Side-chain substitutions in a nanobody against a bacterial thioesterase

A glutamate projects from a strand of bacterial 4-hydroxybenzoyl-CoA thioesterase, its charged side chain flanked by an isoleucine and a valine. The nanobody considered here is modelled against this mixed polar and hydrophobic surface. All structures and binding effects below, however reasonable they look, are computed rather than measured.

The target sequence is: MTQPVPALEAVQKILDPVFPGLMGVRLLTLEPERVIAELVVRPDLCTVGGILHGGAYMAFADTLGAVGTLINMPQGKRTTTTDSSTKFISGARVNSAVTGESIALHRGRTTMVWQTTIRSAEGKLCAVVTQTQLILEA

The starting nanobody sequence is: ELQLVESGGGLVQAGGSLTVSCAASGFTFSNYNMHWSRQAPGKERELVATILVKGDAYYADTVKGRFTISRDNAKNTLYLQMNSLKPEDTAMYYCARLNSPKSGKFYWGQGTQVTVSG

Predicted starting complex, target first:
Amino acid sequence: MTQPVPALEAVQKILDPVFPGLMGVRLLTLEPERVIAELVVRPDLCTVGGILHGGAYMAFADTLGAVGTLINMPQGKRTTTTDSSTKFISGARVNSAVTGESIALHRGRTTMVWQTTIRSAEGKLCAVVTQTQLILEA
Amino acid sequence: ELQLVESGGGLVQAGGSLTVSCAASGFTFSNYNMHWSRQAPGKERELVATILVKGDAYYADTVKGRFTISRDNAKNTLYLQMNSLKPEDTAMYYCARLNSPKSGKFYWGQGTQVTVSG
């Protein structure tokens, strides 16, 4: 029996009142091995010079890996990021949008590993992030 | 099933105005950021306007001050009011709910042609 994936809107409601919601992360797809989301490159998410801040890329990807783990882990557990590595490849212009696609590389009992690819709306590769989520007792 | 259907394109003289619209169905429209993109012949698709779930709007520099994006969540309809049109605005205009192109999923319609003469 496969575990049902939570409704996208329910997970979005978990994000909305906290930091991912402050950034404006909008979930697009929730699947056991794949999470897709959007981030609009608002001026207040940018560096000087009008491109998306490197920290915003990192926080966007961290959200996706955490969501991927949340929808796979047993009820009543919690998760935290223990490792994250980001390759920054291209800037994303202010007042544009990026998508993030997080793919499960490993879904274990105590850890999950996610690779998030962040692309411009036109498909240009902007960043790649690999992160490890630890699964903990509540 | 997800559908996005654009309409309202046409021929307009430079300096004129035009509104294009997009009818959305198959998803909870009010829960998603919505976008307009455009593609001129021989050019890459360009994101020109975005409206967030809460209604804030963002524009590409090439259209800022001339275009206005809006949404009517009760009618599941997205709008783009285009004023002070220029020949370089000539393009196919697409409404979109973004998905990663690498995933093979892309939520947009067939587009509506806007042609600016003069």

Residues are numbered sequentially along each chain, not by an antibody scheme. The glutamate is target Glu38, and it forms a hydrogen bond with His35 in the binder's first recognition loop, CDR1. In CDR2, binder Thr50, Leu52 and Tyr58 gather around target Val40, while Leu98 in CDR3 rests against target Glu38 and Thr99. Each variant is made from the best design so far and compared with it.

The variant N33K+H35S+S100H greatly reduces predicted binding. Beforehand, binder Asn33 only grazes target Arg26, Glu38 and Val40, and binder Ser100 in CDR3 has no stable contact. The variant cannot be placed reliably on the target. Serine may be too short to keep the bond from His35 to Glu38, but the three substitutions are not separated here.

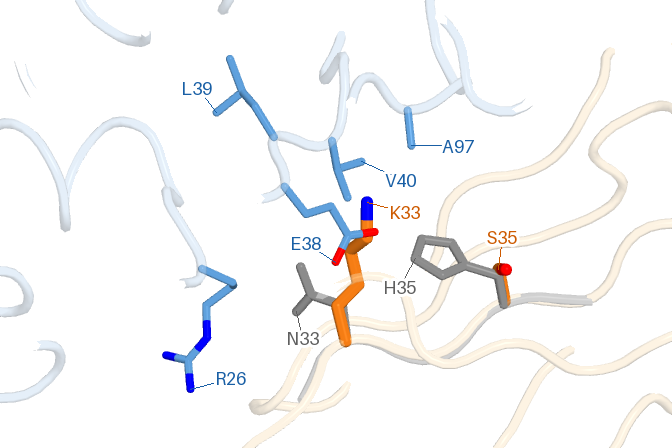
N33K and H35S are laid onto the earlier pose near target Arg26, Glu38 and Val40, with old side chains gray, new ones orange and target residues blue. Each close-up shows one of several predicted models, with close polar atoms joined by dashes; only those that persist from model to model count as bonds in the text.

With Y59N+N99F+S103D, predicted binding is essentially unchanged. In CDR2, Asn59 turns a faint contact with target Asn95 into a backbone hydrogen bond. In CDR3, Phe99 lies against target Leu28 and Ile36, which asparagine only brushed, while Asp103 loses serine's slight contact with target Arg34 and Ile36. The added contacts bring no net benefit, and the starting design is kept.

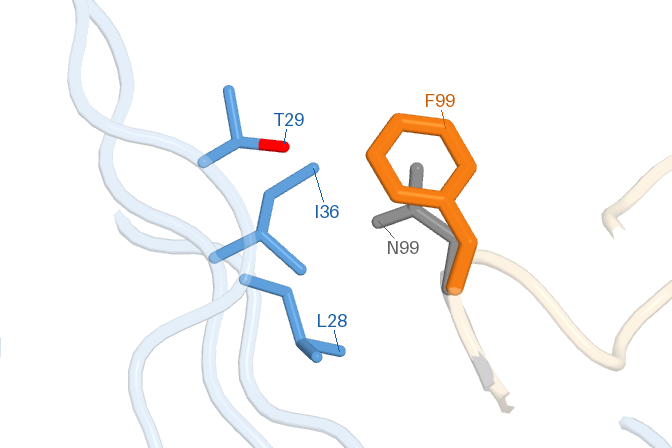
N99F is shown with target Leu28, Thr29 and Ile36.

H35V makes the nanobody far less likely to bind, by the model. Valine has no polar group to offer target Glu38, and no dependable pose emerges. A change at binder position 35 is thus enough by itself to upset the modelled complex.

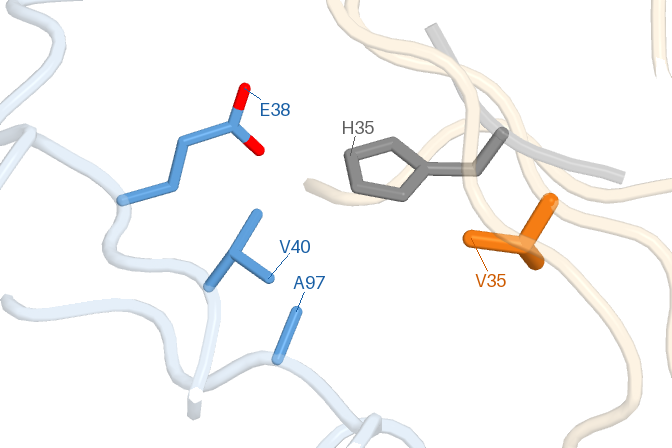
H35V is shown with target Glu38, Val40 and Ala97.

For H35G+L52Y, predicted affinity falls steeply. Glycine removes the side chain that bonds to target Glu38, and tyrosine puts a larger ring where binder Leu52 meets target Val40. The binding geometry becomes uncertain. Since losing histidine could account for the whole effect, little can be said about the tyrosine.

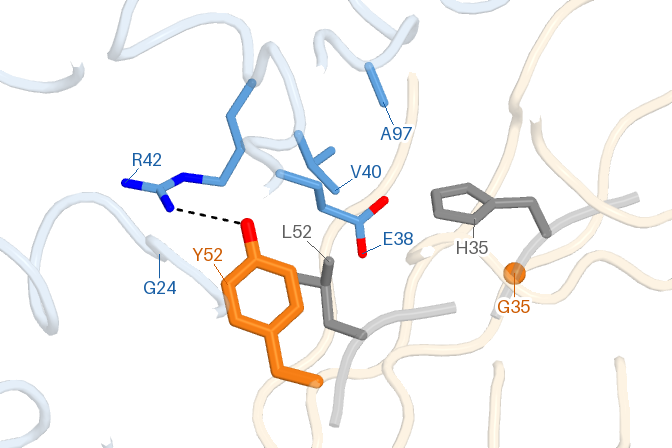
H35G and L52Y appear near target Glu38, Val40 and Arg42.

The predicted effect of H35N is strongly negative. Asparagine can donate a hydrogen bond, yet the binder no longer settles into a clear position. Polarity alone seems insufficient, perhaps because the shorter amide cannot reach target Glu38 as the histidine ring does.

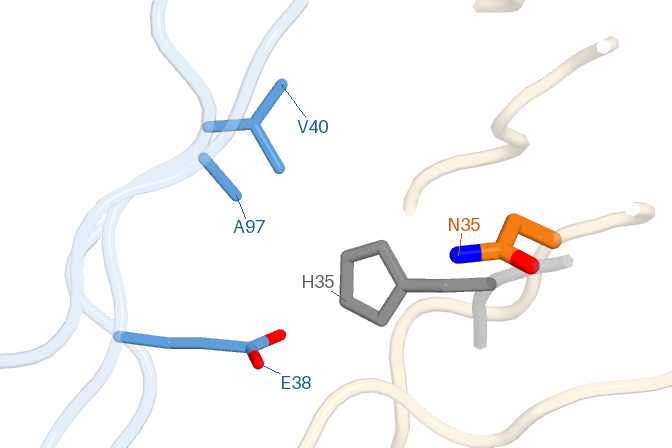
H35N is drawn beside target Glu38, Val40 and Ala97.

With Y58R, the modelled interface deteriorates severely. Binder Tyr58 spans target Val40, Arg42, Pro43 and Asn95, whereas the arginine variant has no trustworthy pose. A flexible, charged side chain probably covers the valine and proline poorly, and it may also be repelled by Arg42.

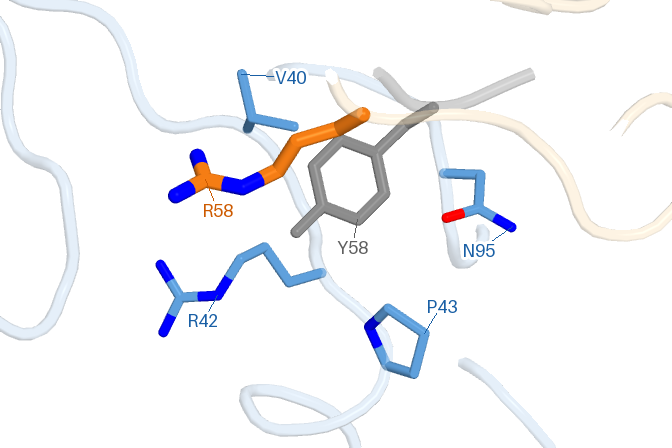
Y58R is shown with target Val40, Arg42, Pro43 and Asn95.

L98Y reduces predicted binding, though less drastically. Binder Leu98 already lies against target Glu38 and Thr99, so a tyrosine ring may not have room. Crowding is only an inference, because the variant's own contacts cannot be assigned with confidence.

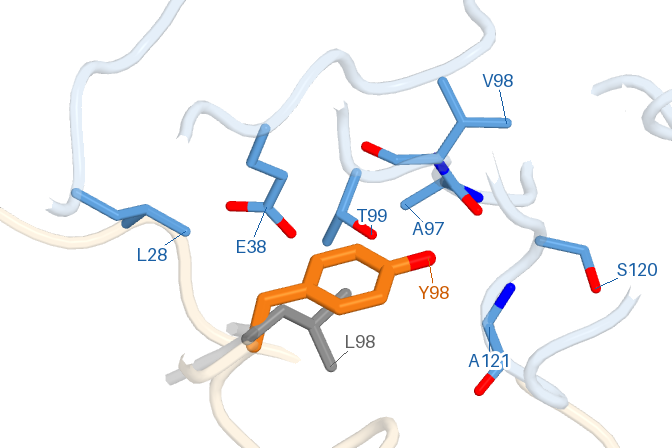
L98Y appears among target Leu28, Glu38, Thr99 and Ala121.

Y58A causes a large fall in predicted affinity. A methyl group replaces the ring that covers the target patch around Val40 and Pro43, and the pose becomes ill defined. Alanine adds no charge, which suggests that lost packing is sufficient to do the damage.

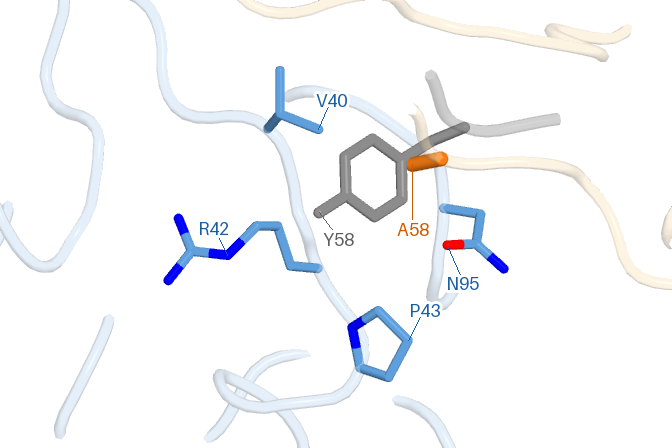
Y58A is drawn beside target Val40, Arg42, Pro43 and Asn95.

With H35E, the design is much less likely to bind, by the model. The hydrogen-bond partner of target Glu38 becomes another carboxylate, which would be expected to repel it, and no convincing complex forms. The starting sequence remains the best design so far.

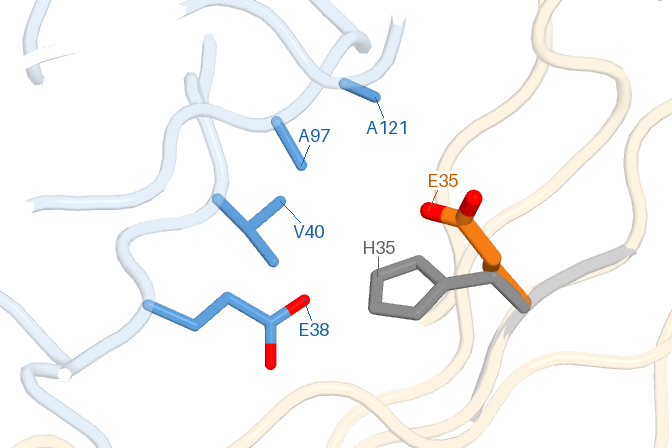
H35E is laid onto the earlier pose with target Glu38, Val40, Ala97 and Ala121.

P101R+S103A improves predicted binding. In CDR3, Pro101 has no lasting contact, whereas Arg101 makes a backbone hydrogen bond with target Arg34. Binder Ala103 trades serine's glancing contacts with target Arg34 and Ile36 for packing against Thr99 and Glu101. Nearby, binder Ser100 now meets target Leu28 and forms a backbone hydrogen bond with Thr29. Binder Asn33 gains packing against target Glu38, while binder Leu98 leaves target Thr99. Removing the rigid proline may let the loop settle along the target's strands, although either substitution could be responsible. Both are carried forward.

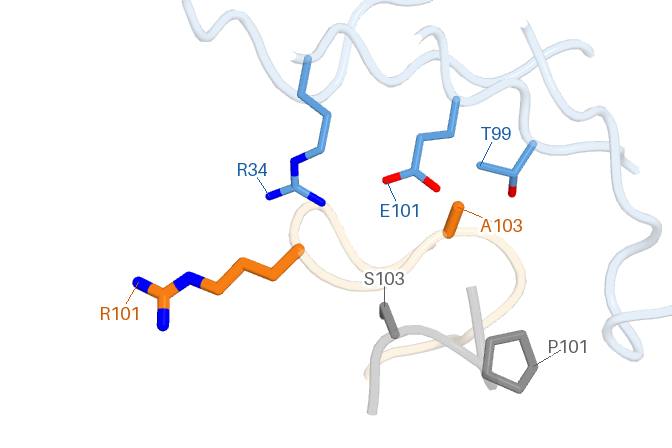
P101R and S103A are shown with target Arg34, Thr99 and Glu101, with the old binder laid onto the new pose.

With L98A, predicted affinity rises sharply. Alanine keeps leucine's contact with target Glu38, although binder Asn33 loses its packing there. Further along CDR3, Ala103 gains contact with target Gly100 and a backbone hydrogen bond with Glu101. Taken with the tyrosine result, this suggests that bulk at binder position 98 holds the loop away from the target, so a smaller side chain allows a closer fit elsewhere. Ala98 is retained.

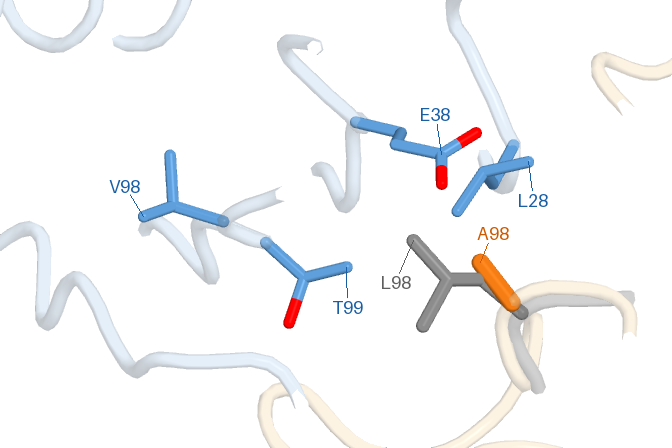
L98A is shown with target Leu28, Glu38, Val98 and Thr99.

The predicted effect of L52T+K105S+F106Y is positive. In CDR3, Tyr106 preserves phenylalanine's packing against target Ala121 and adds a hydrogen bond to Glu38. Binder Thr52 touches target Val40 more lightly than leucine does, while binder Tyr58 gains packing there relative to the preceding design. Binder position 105 has no stable contact as lysine or serine. The new tyrosine hydroxyl is an attractive explanation, but it is not tested alone. All three substitutions enter the best design so far.

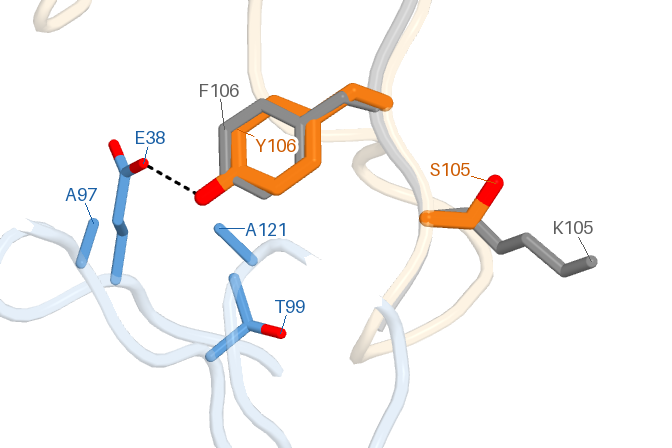
K105S and F106Y appear with target Glu38, Ala97, Thr99 and Ala121.

With N33M+H35I+G104N, the modelled interface deteriorates greatly. By this stage, binder Asn33 and His35 both form hydrogen bonds with target Glu38. Met33 merely rests against Glu38 and Val40, and Ile35 makes no steady contact. In CDR3, Asn104 keeps glycine's backbone hydrogen bond with target Thr99 and reaches Arg119. Meanwhile, binder Thr50 loses target Val40, and binder Tyr58 loses target Pro43 and Asn95. Depriving the carboxylate of polar partners is the likeliest cause, in keeping with the other substitutions for His35.

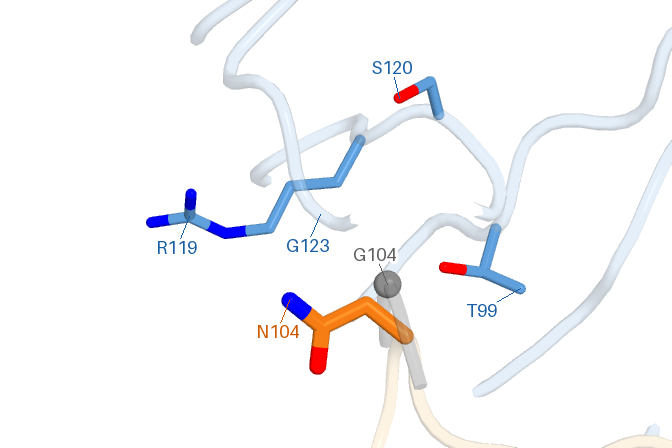
G104N is drawn with target Thr99, Arg119, Ser120 and Gly123.

A103P leaves predicted binding about the same. Proline contacts target Ile36 and Glu101, giving up alanine's packing against Thr99 and Gly100. The backbone hydrogen bond with Glu101 also disappears, as might be expected of a residue with no amide hydrogen. A new bond between the backbones of binder Gly104 and target Gly123 may compensate. Alanine stays.

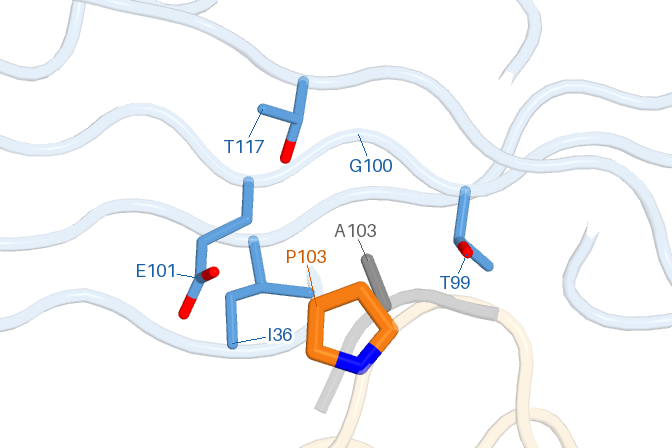
A103P is shown near target Ile36, Thr99, Gly100 and Glu101.

For A103W+Y106H, predicted affinity drops a long way. Binder Trp103 lies against target Glu101 and Arg119 but lacks alanine's backbone hydrogen bond and its contacts with Thr99 and Gly100. Binder His106 still meets target Ala121 but does not bond to Glu38, and binder Asn31 loses a hydrogen bond to target Glu9. Tryptophan may be too bulky, histidine too short, or both.

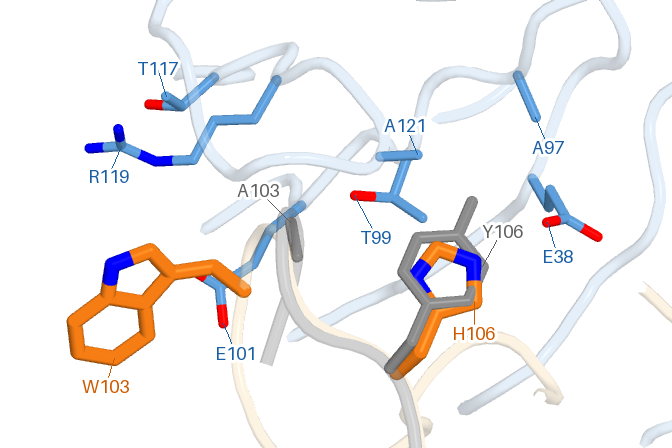
A103W and Y106H appear among target Glu38, Thr99, Glu101, Arg119 and Ala121.

The predicted effect of N99D is neutral. Either side chain only skims target Leu28 and Ile36. Binder Ala98 gains contact with Leu28, while binder Asn31 loses its bond to target Glu9. Binder position 99 appears tolerant, consistent with the earlier variant containing phenylalanine, and the substitution is not kept.

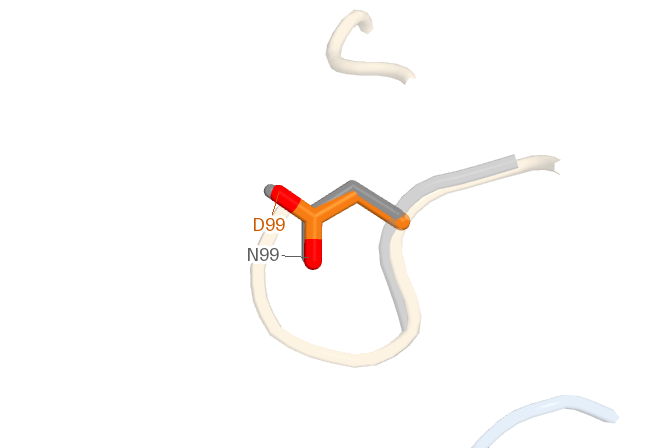
N99D is shown with no target residue near enough to draw.

With Y58V, predicted binding is roughly unchanged. Valine keeps contact with target Val40, Arg42 and Asn95 but not Pro43. Binder Asn33 and Thr52 close in on Val40, and binder Asn31 gains packing against target Glu9, while binder Ala103 loses its backbone bond with target Glu101. Valine may supply compact hydrophobic cover that alanine and arginine lack. Those two were tried in the starting design, however, so the remodelled interface may also be more forgiving. Tyrosine is retained.

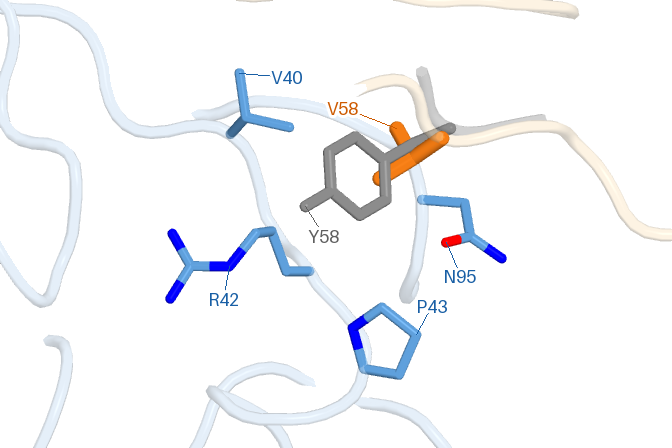
Y58V is shown with target Val40, Arg42, Pro43 and Asn95.

The best design overall carries L52T+L98A+P101R+S103A+K105S+F106Y. Its interface is modelled with confidence, and its predicted binding is greatly improved over the start.

Its sequence is: ELQLVESGGGLVQAGGSLTVSCAASGFTFSNYNMHWSRQAPGKERELVATITVKGDAYYADTVKGRFTISRDNAKNTLYLQMNSLKPEDTAMYYCARANSRKAGSYYWGQGTQVTVSG

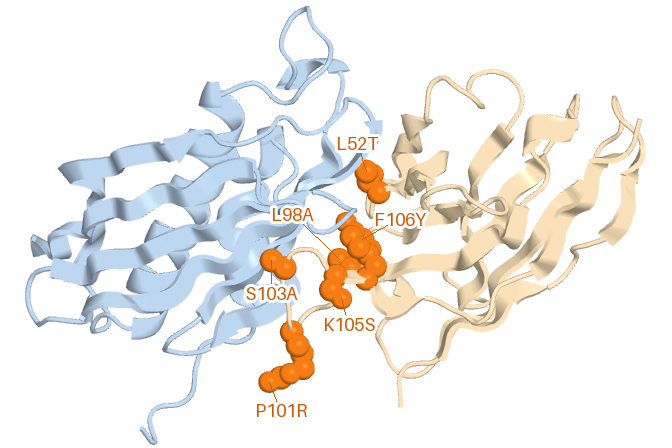
The whole final complex shows the target in pale blue and the binder in pale orange, with side chains that differ from the start as orange spheres.

The predictions favor a binder that surrounds target Glu38 with hydrogen-bond donors, here Asn33, His35 and Tyr106. The evidence is strongest for His35, since every variant replacing it has much lower predicted affinity. The target patch around Val40 calls for hydrophobic cover from binder position 58, supplied by tyrosine or, in the later design, valine.

In CDR3, the predictions favor a small side chain at position 98 and a loop that lies close along the target's strands. Binder Ser100, Arg101, Ala103 and Gly104 make backbone hydrogen bonds with target Thr29, Arg34, Glu101 and Thr99, respectively. Arg101 also forms a salt bridge with target Glu31, though it sits near the like charge of Arg34. The binder changes to avoid, by the model, are replacing His35, placing alanine or arginine at 58, adding bulk at 98, and combining tryptophan at 103 with histidine at 106.